The target is a DUF3892 domain-containing protein from Pseudomonadota.

Target sequence: MADFCITAVRYNKDQSHIEYVQVREEIKREGQIKIGAARAVPRAFVADLIRRGNAAFQTRTKTADDKWKVGADVHLIDDEYLTTDRNSIKRDNLGNLPEF

Starting nanobody sequence: EVQLVESGGGLVQPGGSLTLSCAASGFTFSTYDMAWYRQAPGKKRELVAYIFDSGITLYMDSVKGRFTISRDNAKNSVYLQMNSLRAEDTAVYYCAKISLERVGGREEPKEYWGQGTLVTVSS

Predicted structure:
Amino acid sequence: MADFCITAVRYNKDQSHIEYVQVREEIKREGQIKIGAARAVPRAFVADLIRRGNAAFQTRTKTADDKWKVGADVHLIDDEYLTTDRNSIKRDNLGNLPEF
Amino acid sequence: EVQLVESGGGLVQPGGSLTLSCAASGFTFSTYDMAWYRQAPGKKRELVAYIFDSGITLYMDSVKGRFTISRDNAKNSVYLQMNSLRAEDTAVYYCAKISLERVGGREEPKEYWGQGTLVTVSS
């Protein structure tokens, strides 16, 4: 379903925008999904990939037992901003993701 | 120490082609993702193409179908083949190593890049 997951965010100094996202590959092996190593990728590049349908992203959060729980699909608001909300509600773009 | 040396830039007419090369040293090349960024005059540096250590590639939409990123782990090199060049592709192109590095107990995004190579697309 998703090609990648976003597991953390890095805001700019003013905390007004996401500058980087932590991206991990979702690797299908033997009917299971393994989550790859973390990469820092500029937010704008991820937005461009989603805008053009070049890659699908979802969020994942780490559980108390150190596993990656699926969050929500990532989409764009105004063709620019990353969000998991289905409405244009003013809030954190990617919900409850930790900062890295 | 990480070193990235770009080459292959130059002046080319619209519709032309160039191949950029980047020689890497100072790290275990095969285990890191690599990328090409570009910066046009008066504009922000932007990520153009990305290649995973696995060989998976991703492209900015404006260059998809025209540019191809590739890597040769035996030569510690990454390449950008640029075809069907347009005036808006005029920029300094930077090879980049993308990593997360632990600093003070947290992972910091770190982008290493070289001095760049100038591509000018003009008639």
């Amino acid at each position: 379903m998703a090609d990648f997951c976003i597991t953390a965010v890095r805001y700019n100094k003013d905390q007004s925008h996401i500058e980087y996202v932590q991206v991990r590959e979702e690797i299908k092996r033997e009917g299971q999904i393994k989550i790859g190593a973390a990469r820092a990728v500029p937010r704008a590049f991820v937005a461009d990939l989603i805008r053009r349908g070049n890659a699908a992203f979802q969020t994942r959060t780490k559980t108390a037992d150190d596993k990656w729980k699926v969050g929500a699909d990532v989409h764009l608001i105004d063709d620019e901003y990353l969000t998991t909300d289905r409405n244009s509600i003013k809030r954190d773009n990617l919900g409850n993701l930790p900062e890295f | 120490e990480v070193q990235l040396v770009e080459s292959g830039g130059g002046l080319v007419q619209p519709g032309g082609s160039l191949t950029l090369s980047c020689a890497a040293s100072g790290f275990t090349f095969s285990t890191y993702d690599m990328a090409w960024y570009r910066q046009a005059p008066g504009k922000k540096r932007e990520l153009v193409a990305y290649i995973f250590d696995s060989g998976i590639t991703l492209y900015m939409d404006s260059v998809k179908g025209r540019f191809t990123i590739s890597r040769d782990n035996a030569k510690n090199s990454v390449y950008l083949q640029m075809n069907s060049l347009r005036a808006e592709d005029t920029a300094v192109y930077y090879c980049a190593k993308i990593s997360l590095e632990r600093v003070g107990g947290r992972e910091e995004p770190k982008e290493y890049w070289g001095q760049g190579t100038l591509v000018t697309v003009s008639s």

All structures and effects on binding here are computed estimates, not measurements.

## Phe52Leu and Ile56Arg

From what the model says, Phe52Leu with Ile56Arg likely enhances binding greatly over the starting nanobody. Ile56 puts a hydrocarbon against the target's acidic Glu25, whereas arginine forms salt bridges with target Glu25 and Asp3 and lies against Phe4. At position 52, leucine keeps phenylalanine's contact with target Arg39 but trades Phe4 for Glu25. Better charge matching is a plausible explanation, though the mutations are not tested separately. Both are carried forward, and this design becomes the template for further variants.

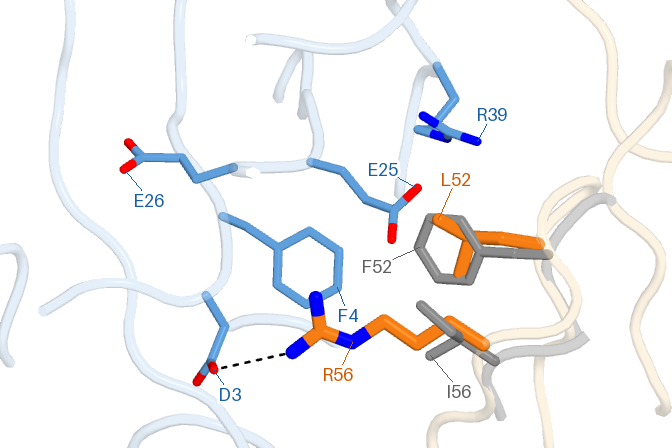
Phe52Leu and Ile56Arg, with old side chains in gray, new ones in orange, and target Asp3, Phe4, Glu25 and Arg39 in blue. In every panel, a dashed line is a polar contact in that particular model; the text counts only contacts that most of the models share.

## Thr31Asp and Lys110Tyr

With Thr31Asp and Lys110Tyr, the modelled complex seems more loosely bound than the template. Neither position, in CDR1 and CDR3 respectively, engages the target consistently before or after mutation. Elsewhere, binder Leu58 loses touch with target Leu49, but the contacts offer no direct explanation. Neither mutation is kept.

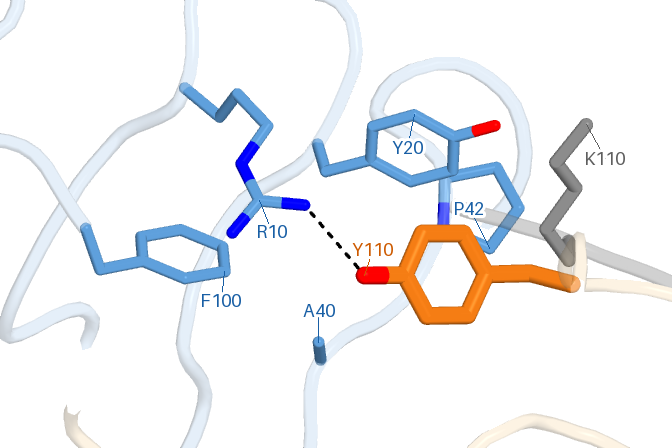
Lys110Tyr with target Arg10, Tyr20 and Pro42, the old binder superposed on the new pose.

## Tyr59Thr and Leu100Phe

The Tyr59Thr and Leu100Phe variant, modelled with the target, is seemingly a far weaker binder than the template. Tyr59 only grazes the target around Phe45 and Leu49, while Leu100 rests on target Arg39 and Ala40. The variant cannot be placed reliably, so its contacts are unknown. A rigid ring may fit poorly where leucine sits, or removing the tyrosine may unsettle CDR2.

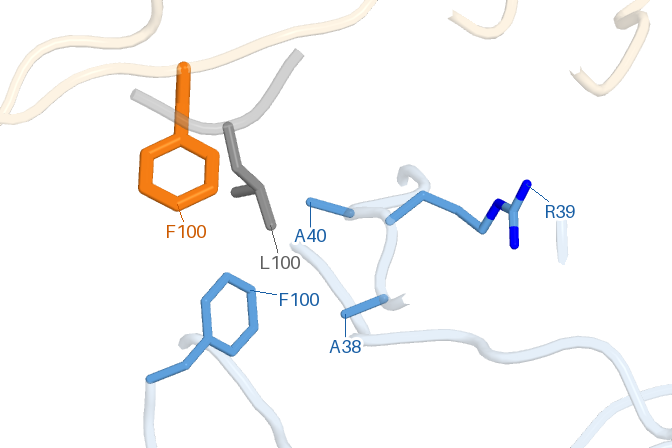
Leu100Phe superposed on the template's pose, beside target Ala38, Arg39, Ala40 and Phe100.

## Ser54His and Arg56Asn

For Ser54His with Arg56Asn, predicted affinity falls far below the template's. Histidine preserves serine's hydrogen bond to target Glu25. Asn56 also hydrogen-bonds to that carboxylate, but it is short and neutral, and arginine's salt bridges and contact with target Phe4 disappear. Binder Asp61 and Lys64 also lose hydrogen bonds to target Asp48 and Asn54, respectively. A neutral hydrogen bond appears a poor substitute for the charge pairing, although histidine may share the blame.

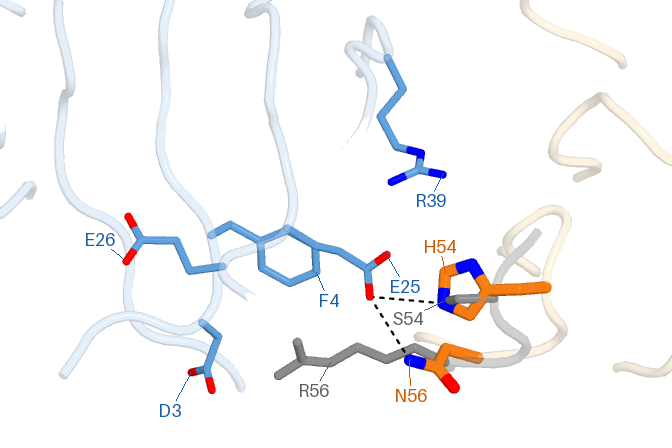
Arg56Asn and Ser54His with target Asp3, Phe4, Glu25 and Arg39.

## Leu52Tyr, Arg56Tyr and Leu58Ile

The model suggests that Leu52Tyr, Arg56Tyr and Leu58Ile together diminish binding sharply. In the template, these CDR2 residues cover target Glu25 and the hydrophobic patch of Phe4, Phe45 and Leu49. No dependable pose emerges for the variant. The tyrosines add bulk and remove a positive charge, while isoleucine branches closer to the backbone; any of these could spoil the fit.

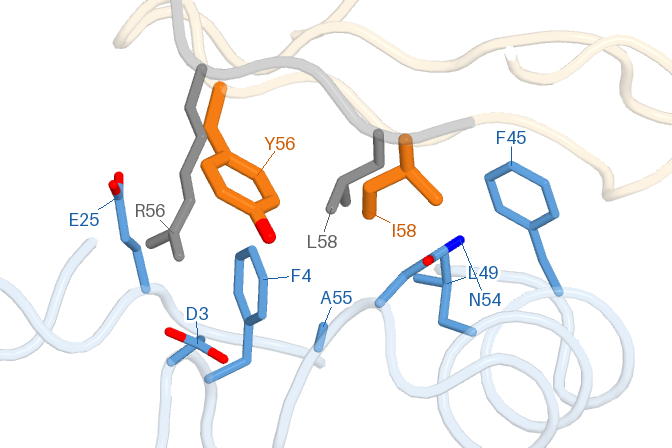
Arg56Tyr and Leu58Ile with target Asp3, Phe4, Glu25, Phe45 and Leu49.

## Leu52Gln, Arg106Ala and Glu108Asp

With Leu52Gln, Arg106Ala and Glu108Asp, the predicted complex seems much looser than the template, and its geometry is uncertain. Alanine removes a positive charge near target Arg10, which should in principle help. However, aspartate shortens the side chain that pairs with that arginine, and glutamine puts a polar amide where leucine lies against target Glu25 and Arg39. Those costs may outweigh any relief.

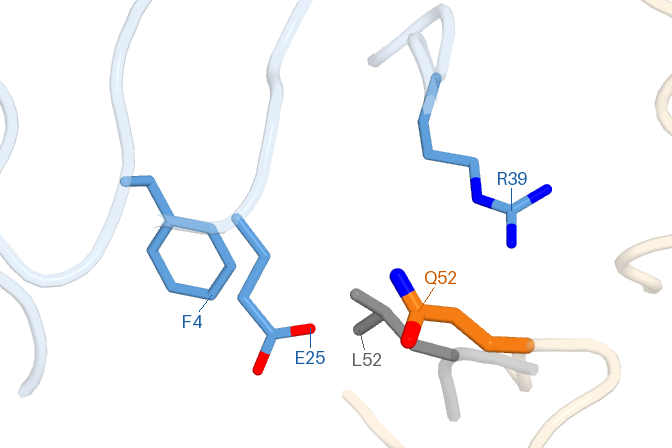
Leu52Gln with target Phe4, Glu25 and Arg39.

## Leu58Glu and Pro109Val

Modelled in complex, the Leu58Glu and Pro109Val variant looks a weaker binder than the template. Glu58 still reaches target Phe45 and Leu49 but loses Phe4, and a carboxylate on this greasy surface probably pays a price for shedding water. Val109 retains proline's contacts with target Tyr20 and Ala40 but not Phe100. The salt bridges from binder Arg56 to target Glu25 and from binder Glu108 to target Arg10 also go.

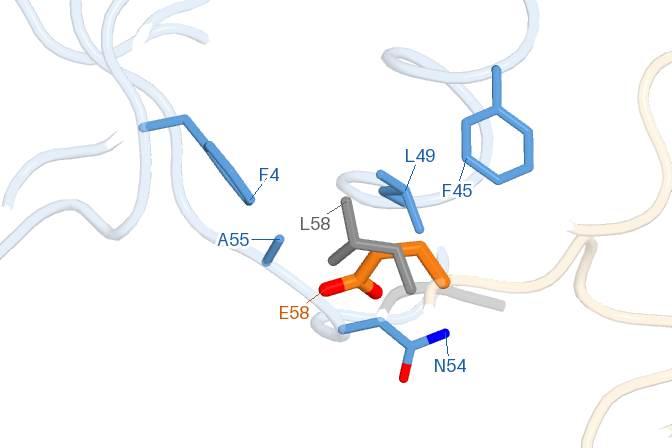
Leu58Glu with target Phe4, Phe45 and Leu49.

## Asp33Ile and Arg56Lys

For Asp33Ile with Arg56Lys, computed affinity is much worse than the template's. Asp33 in CDR1 forms a salt bridge with target Arg39, which isoleucine cannot do. Lysine keeps the charge at 56 but lacks the broad guanidinium group that may help span target Asp3 and Glu25. Without a trustworthy pose, both explanations remain inferences.

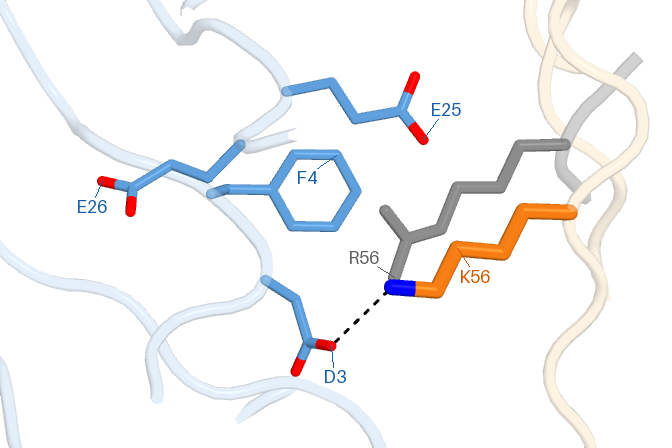
Arg56Lys with target Asp3, Phe4 and Glu25.

## Arg56Phe and Glu108Ser

According to the model, Arg56Phe with Glu108Ser likely weakens binding greatly relative to the template. Phenylalanine cannot replace arginine's pairing with target Asp3 and Glu25, nor serine glutamate's pairing with target Arg10. The model finds no convincing arrangement, perhaps because CDR2 and CDR3 lose complementary charges at once.

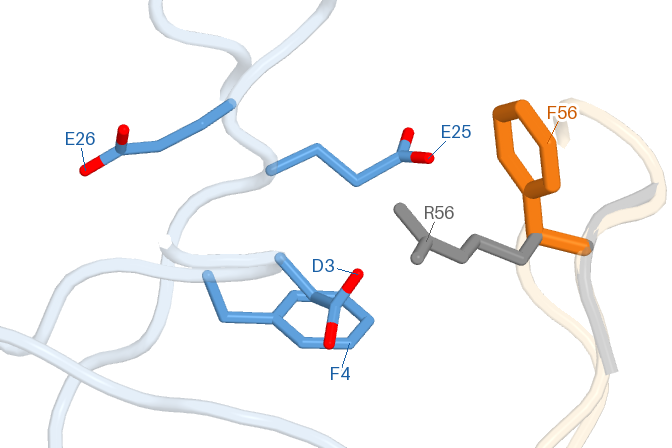
Arg56Phe superposed on the template's pose, beside target Asp3, Phe4 and Glu25.

## Asp33Gln, Glu108Asp and Pro109Leu

With Asp33Gln, Glu108Asp and Pro109Leu, the modelled complex seems far more loosely bound than the template. Glutamine neutralizes a partner of target Arg39, aspartate has less reach toward target Arg10, and leucine replaces the ring seated on target Tyr20, Ala40 and Phe100. The new contacts cannot be read reliably. Losing Asp33 again accompanies a large drop, which is suggestive but does not isolate it.

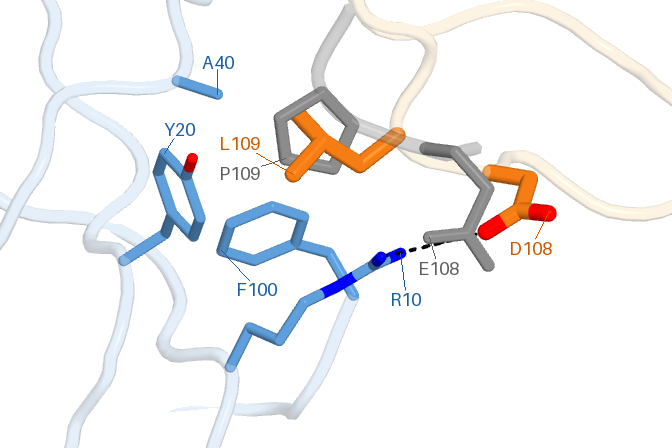
Pro109Leu and Glu108Asp with target Arg10, Tyr20, Ala40 and Phe100.

## Asp53Asn and Leu58Val

The Asp53Asn and Leu58Val variant is, as modelled, a weaker binder than the template. Asn53 merely brushes target Arg39, where aspartate makes a salt bridge, and the shorter Val58 keeps target Phe4 and Leu49 but misses Phe45. Binder Asp61 also loses its salt bridge to target Arg52. New contacts, including binder Ile98 against target Pro42, apparently do not compensate.

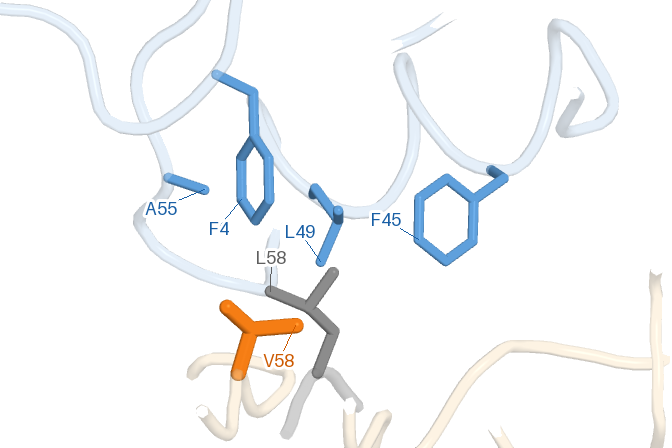
Leu58Val with target Phe4, Phe45 and Leu49.

## Asp53Gln and Arg56Asn

For Asp53Gln with Arg56Asn, predicted affinity drops steeply from the template's. Gln53 gives up the salt bridge to target Arg39 and only skims Ala37. Asn56 again offers just a hydrogen bond to target Glu25 in place of arginine's salt bridges and packing. Polarity without charge seems insufficient for this pair of positions.

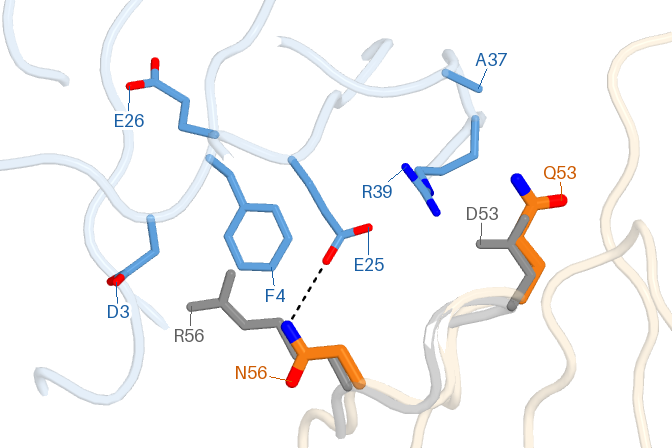
Arg56Asn and Asp53Gln with target Asp3, Glu25, Ala37 and Arg39.

## Ser54Ala and Arg106Tyr

From what the model says, Ser54Ala with Arg106Tyr likely leaves binding far weaker than the template's. Alanine lacks the hydroxyl that hydrogen-bonds to target Glu25, while tyrosine exchanges the positive charge near target Arg10 for a bulky ring. The pose is too uncertain to show which matters, but removing that apparent repulsion again brings no net benefit.

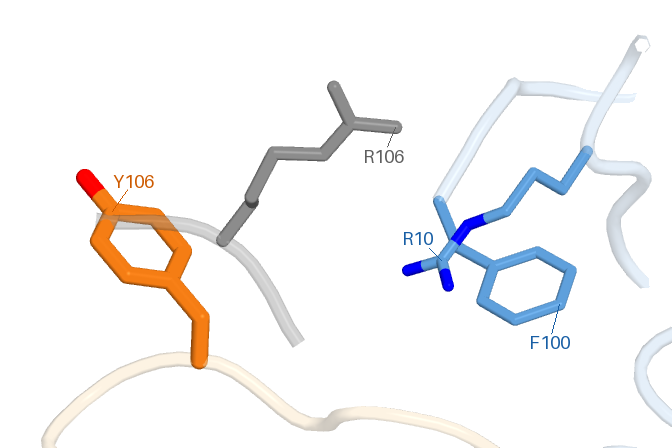
Arg106Tyr with target Arg10 and Phe100.

## Leu52Glu, Leu100Thr and Pro109Val

With Leu52Glu, Leu100Thr and Pro109Val, the predicted complex seems much less tightly bound than the template and has no well-defined pose. Glu52 would put an acid beside target Glu25, inviting repulsion. Thr100 offers less nonpolar surface to target Arg39 and Ala40, and Val109 removes proline's backbone constraint near target Tyr20. Each could contribute.

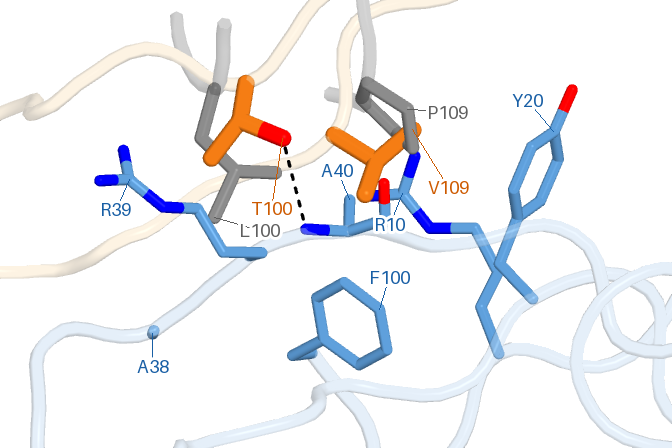
Pro109Val and Leu100Thr with target Tyr20, Arg39, Ala40 and Phe100.

## Arg56Ser and Arg106Lys

The Arg56Ser and Arg106Lys variant, modelled with the target, is seemingly a weaker binder than the template. Lys106 leaves a positive charge near target Arg10, much as before. Ser56 hydrogen-bonds to target Glu25 but forfeits the salt bridges and the contact with target Phe4, making it the likelier cause.

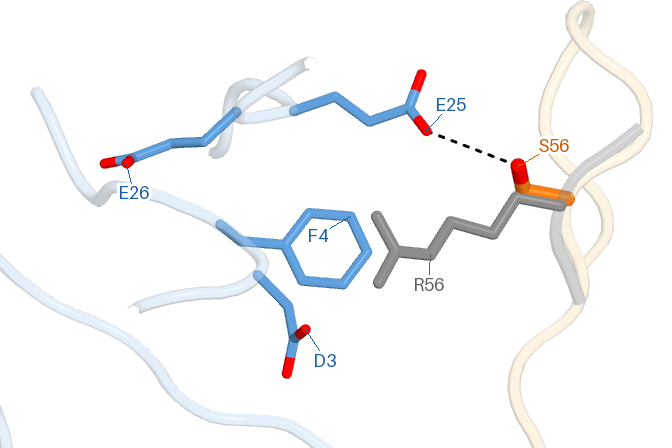
Arg56Ser with target Asp3, Phe4 and Glu25.

## Glu101Asp, Pro109Leu and Lys110Tyr

For Glu101Asp, Pro109Leu and Lys110Tyr together, predicted affinity improves greatly over the template's. Leu109 keeps proline's contact with target Tyr20 and leaves Ala40 and Phe100 to lie against Arg10, whose aliphatic stem may suit it. Positions 101 and 110 make no persistent target contact before or after.

Around target Arg10, the like charge of binder Arg106 is no longer close, but binder Glu107 loses its backbone hydrogen bond and Glu108 its salt bridge. Framework Tyr37 of the binder now meets target Pro42. This suggests that CDR3 settles differently, though the contacts do not fully explain the gain. Pro109Leu and Lys110Tyr each appear in earlier losing variants, so the credit belongs to the combination, and all three are kept.

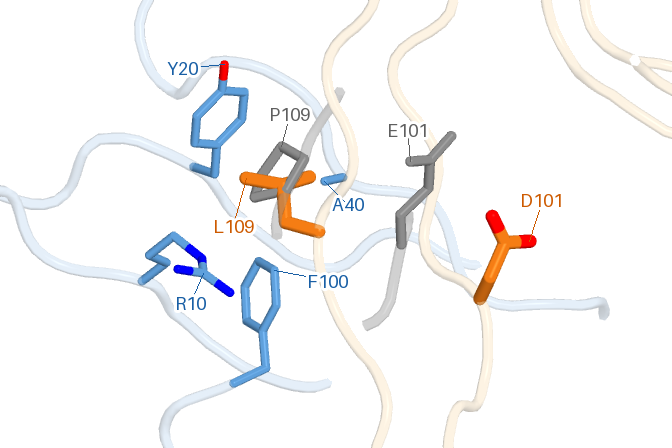
Pro109Leu and Glu101Asp with target Arg10, Tyr20, Ala40 and Phe100.

## The design and its interface

The best design overall carries Phe52Leu, Ile56Arg, Glu101Asp, Pro109Leu and Lys110Tyr. It is predicted to bind far better than the starting nanobody, with a confidently modelled interface.

Final sequence: EVQLVESGGGLVQPGGSLTLSCAASGFTFSTYDMAWYRQAPGKKRELVAYILDSGRTLYMDSVKGRFTISRDNAKNSVYLQMNSLRAEDTAVYYCAKISLDRVGGREELYEYWGQGTLVTVSS

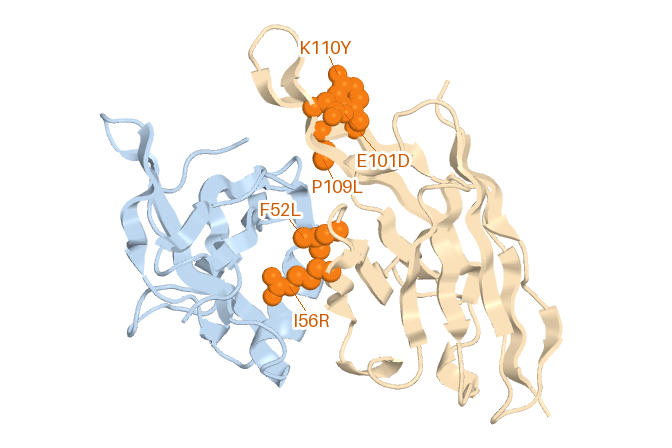
The whole final complex, with the target in pale blue, the binder in pale orange and the mutated side chains as orange spheres.

The predictions favor arginine at binder position 56, paired with target Glu25 and resting on Phe4, and aspartates at 33 and 53 facing target Arg39. Every variant replacing one of these fares worse, though always alongside other mutations. They also favor leucines: 52 against target Glu25 and Arg39, 58 on target Phe4 and Phe45, and 100 along target Ala38 to Ala40. Leucine at 109, against target Arg10 and Tyr20, is favored in the company of binder Asp101 and Tyr110.

Binder Tyr37, Leu47, Tyr50 and Met60 cover the target's Pro42 and Phe45 patch, while binder Asp61 and Lys64 make polar contacts around target Arg52 and Asn54; these positions are untested. The predictions argue against neutralizing the charges at 33, 53 and 56, placing polar or aromatic residues at 52 and 100, or making 58 acidic or beta-branched. Charge pairing with target Arg10 appears more negotiable, since the best design does without it.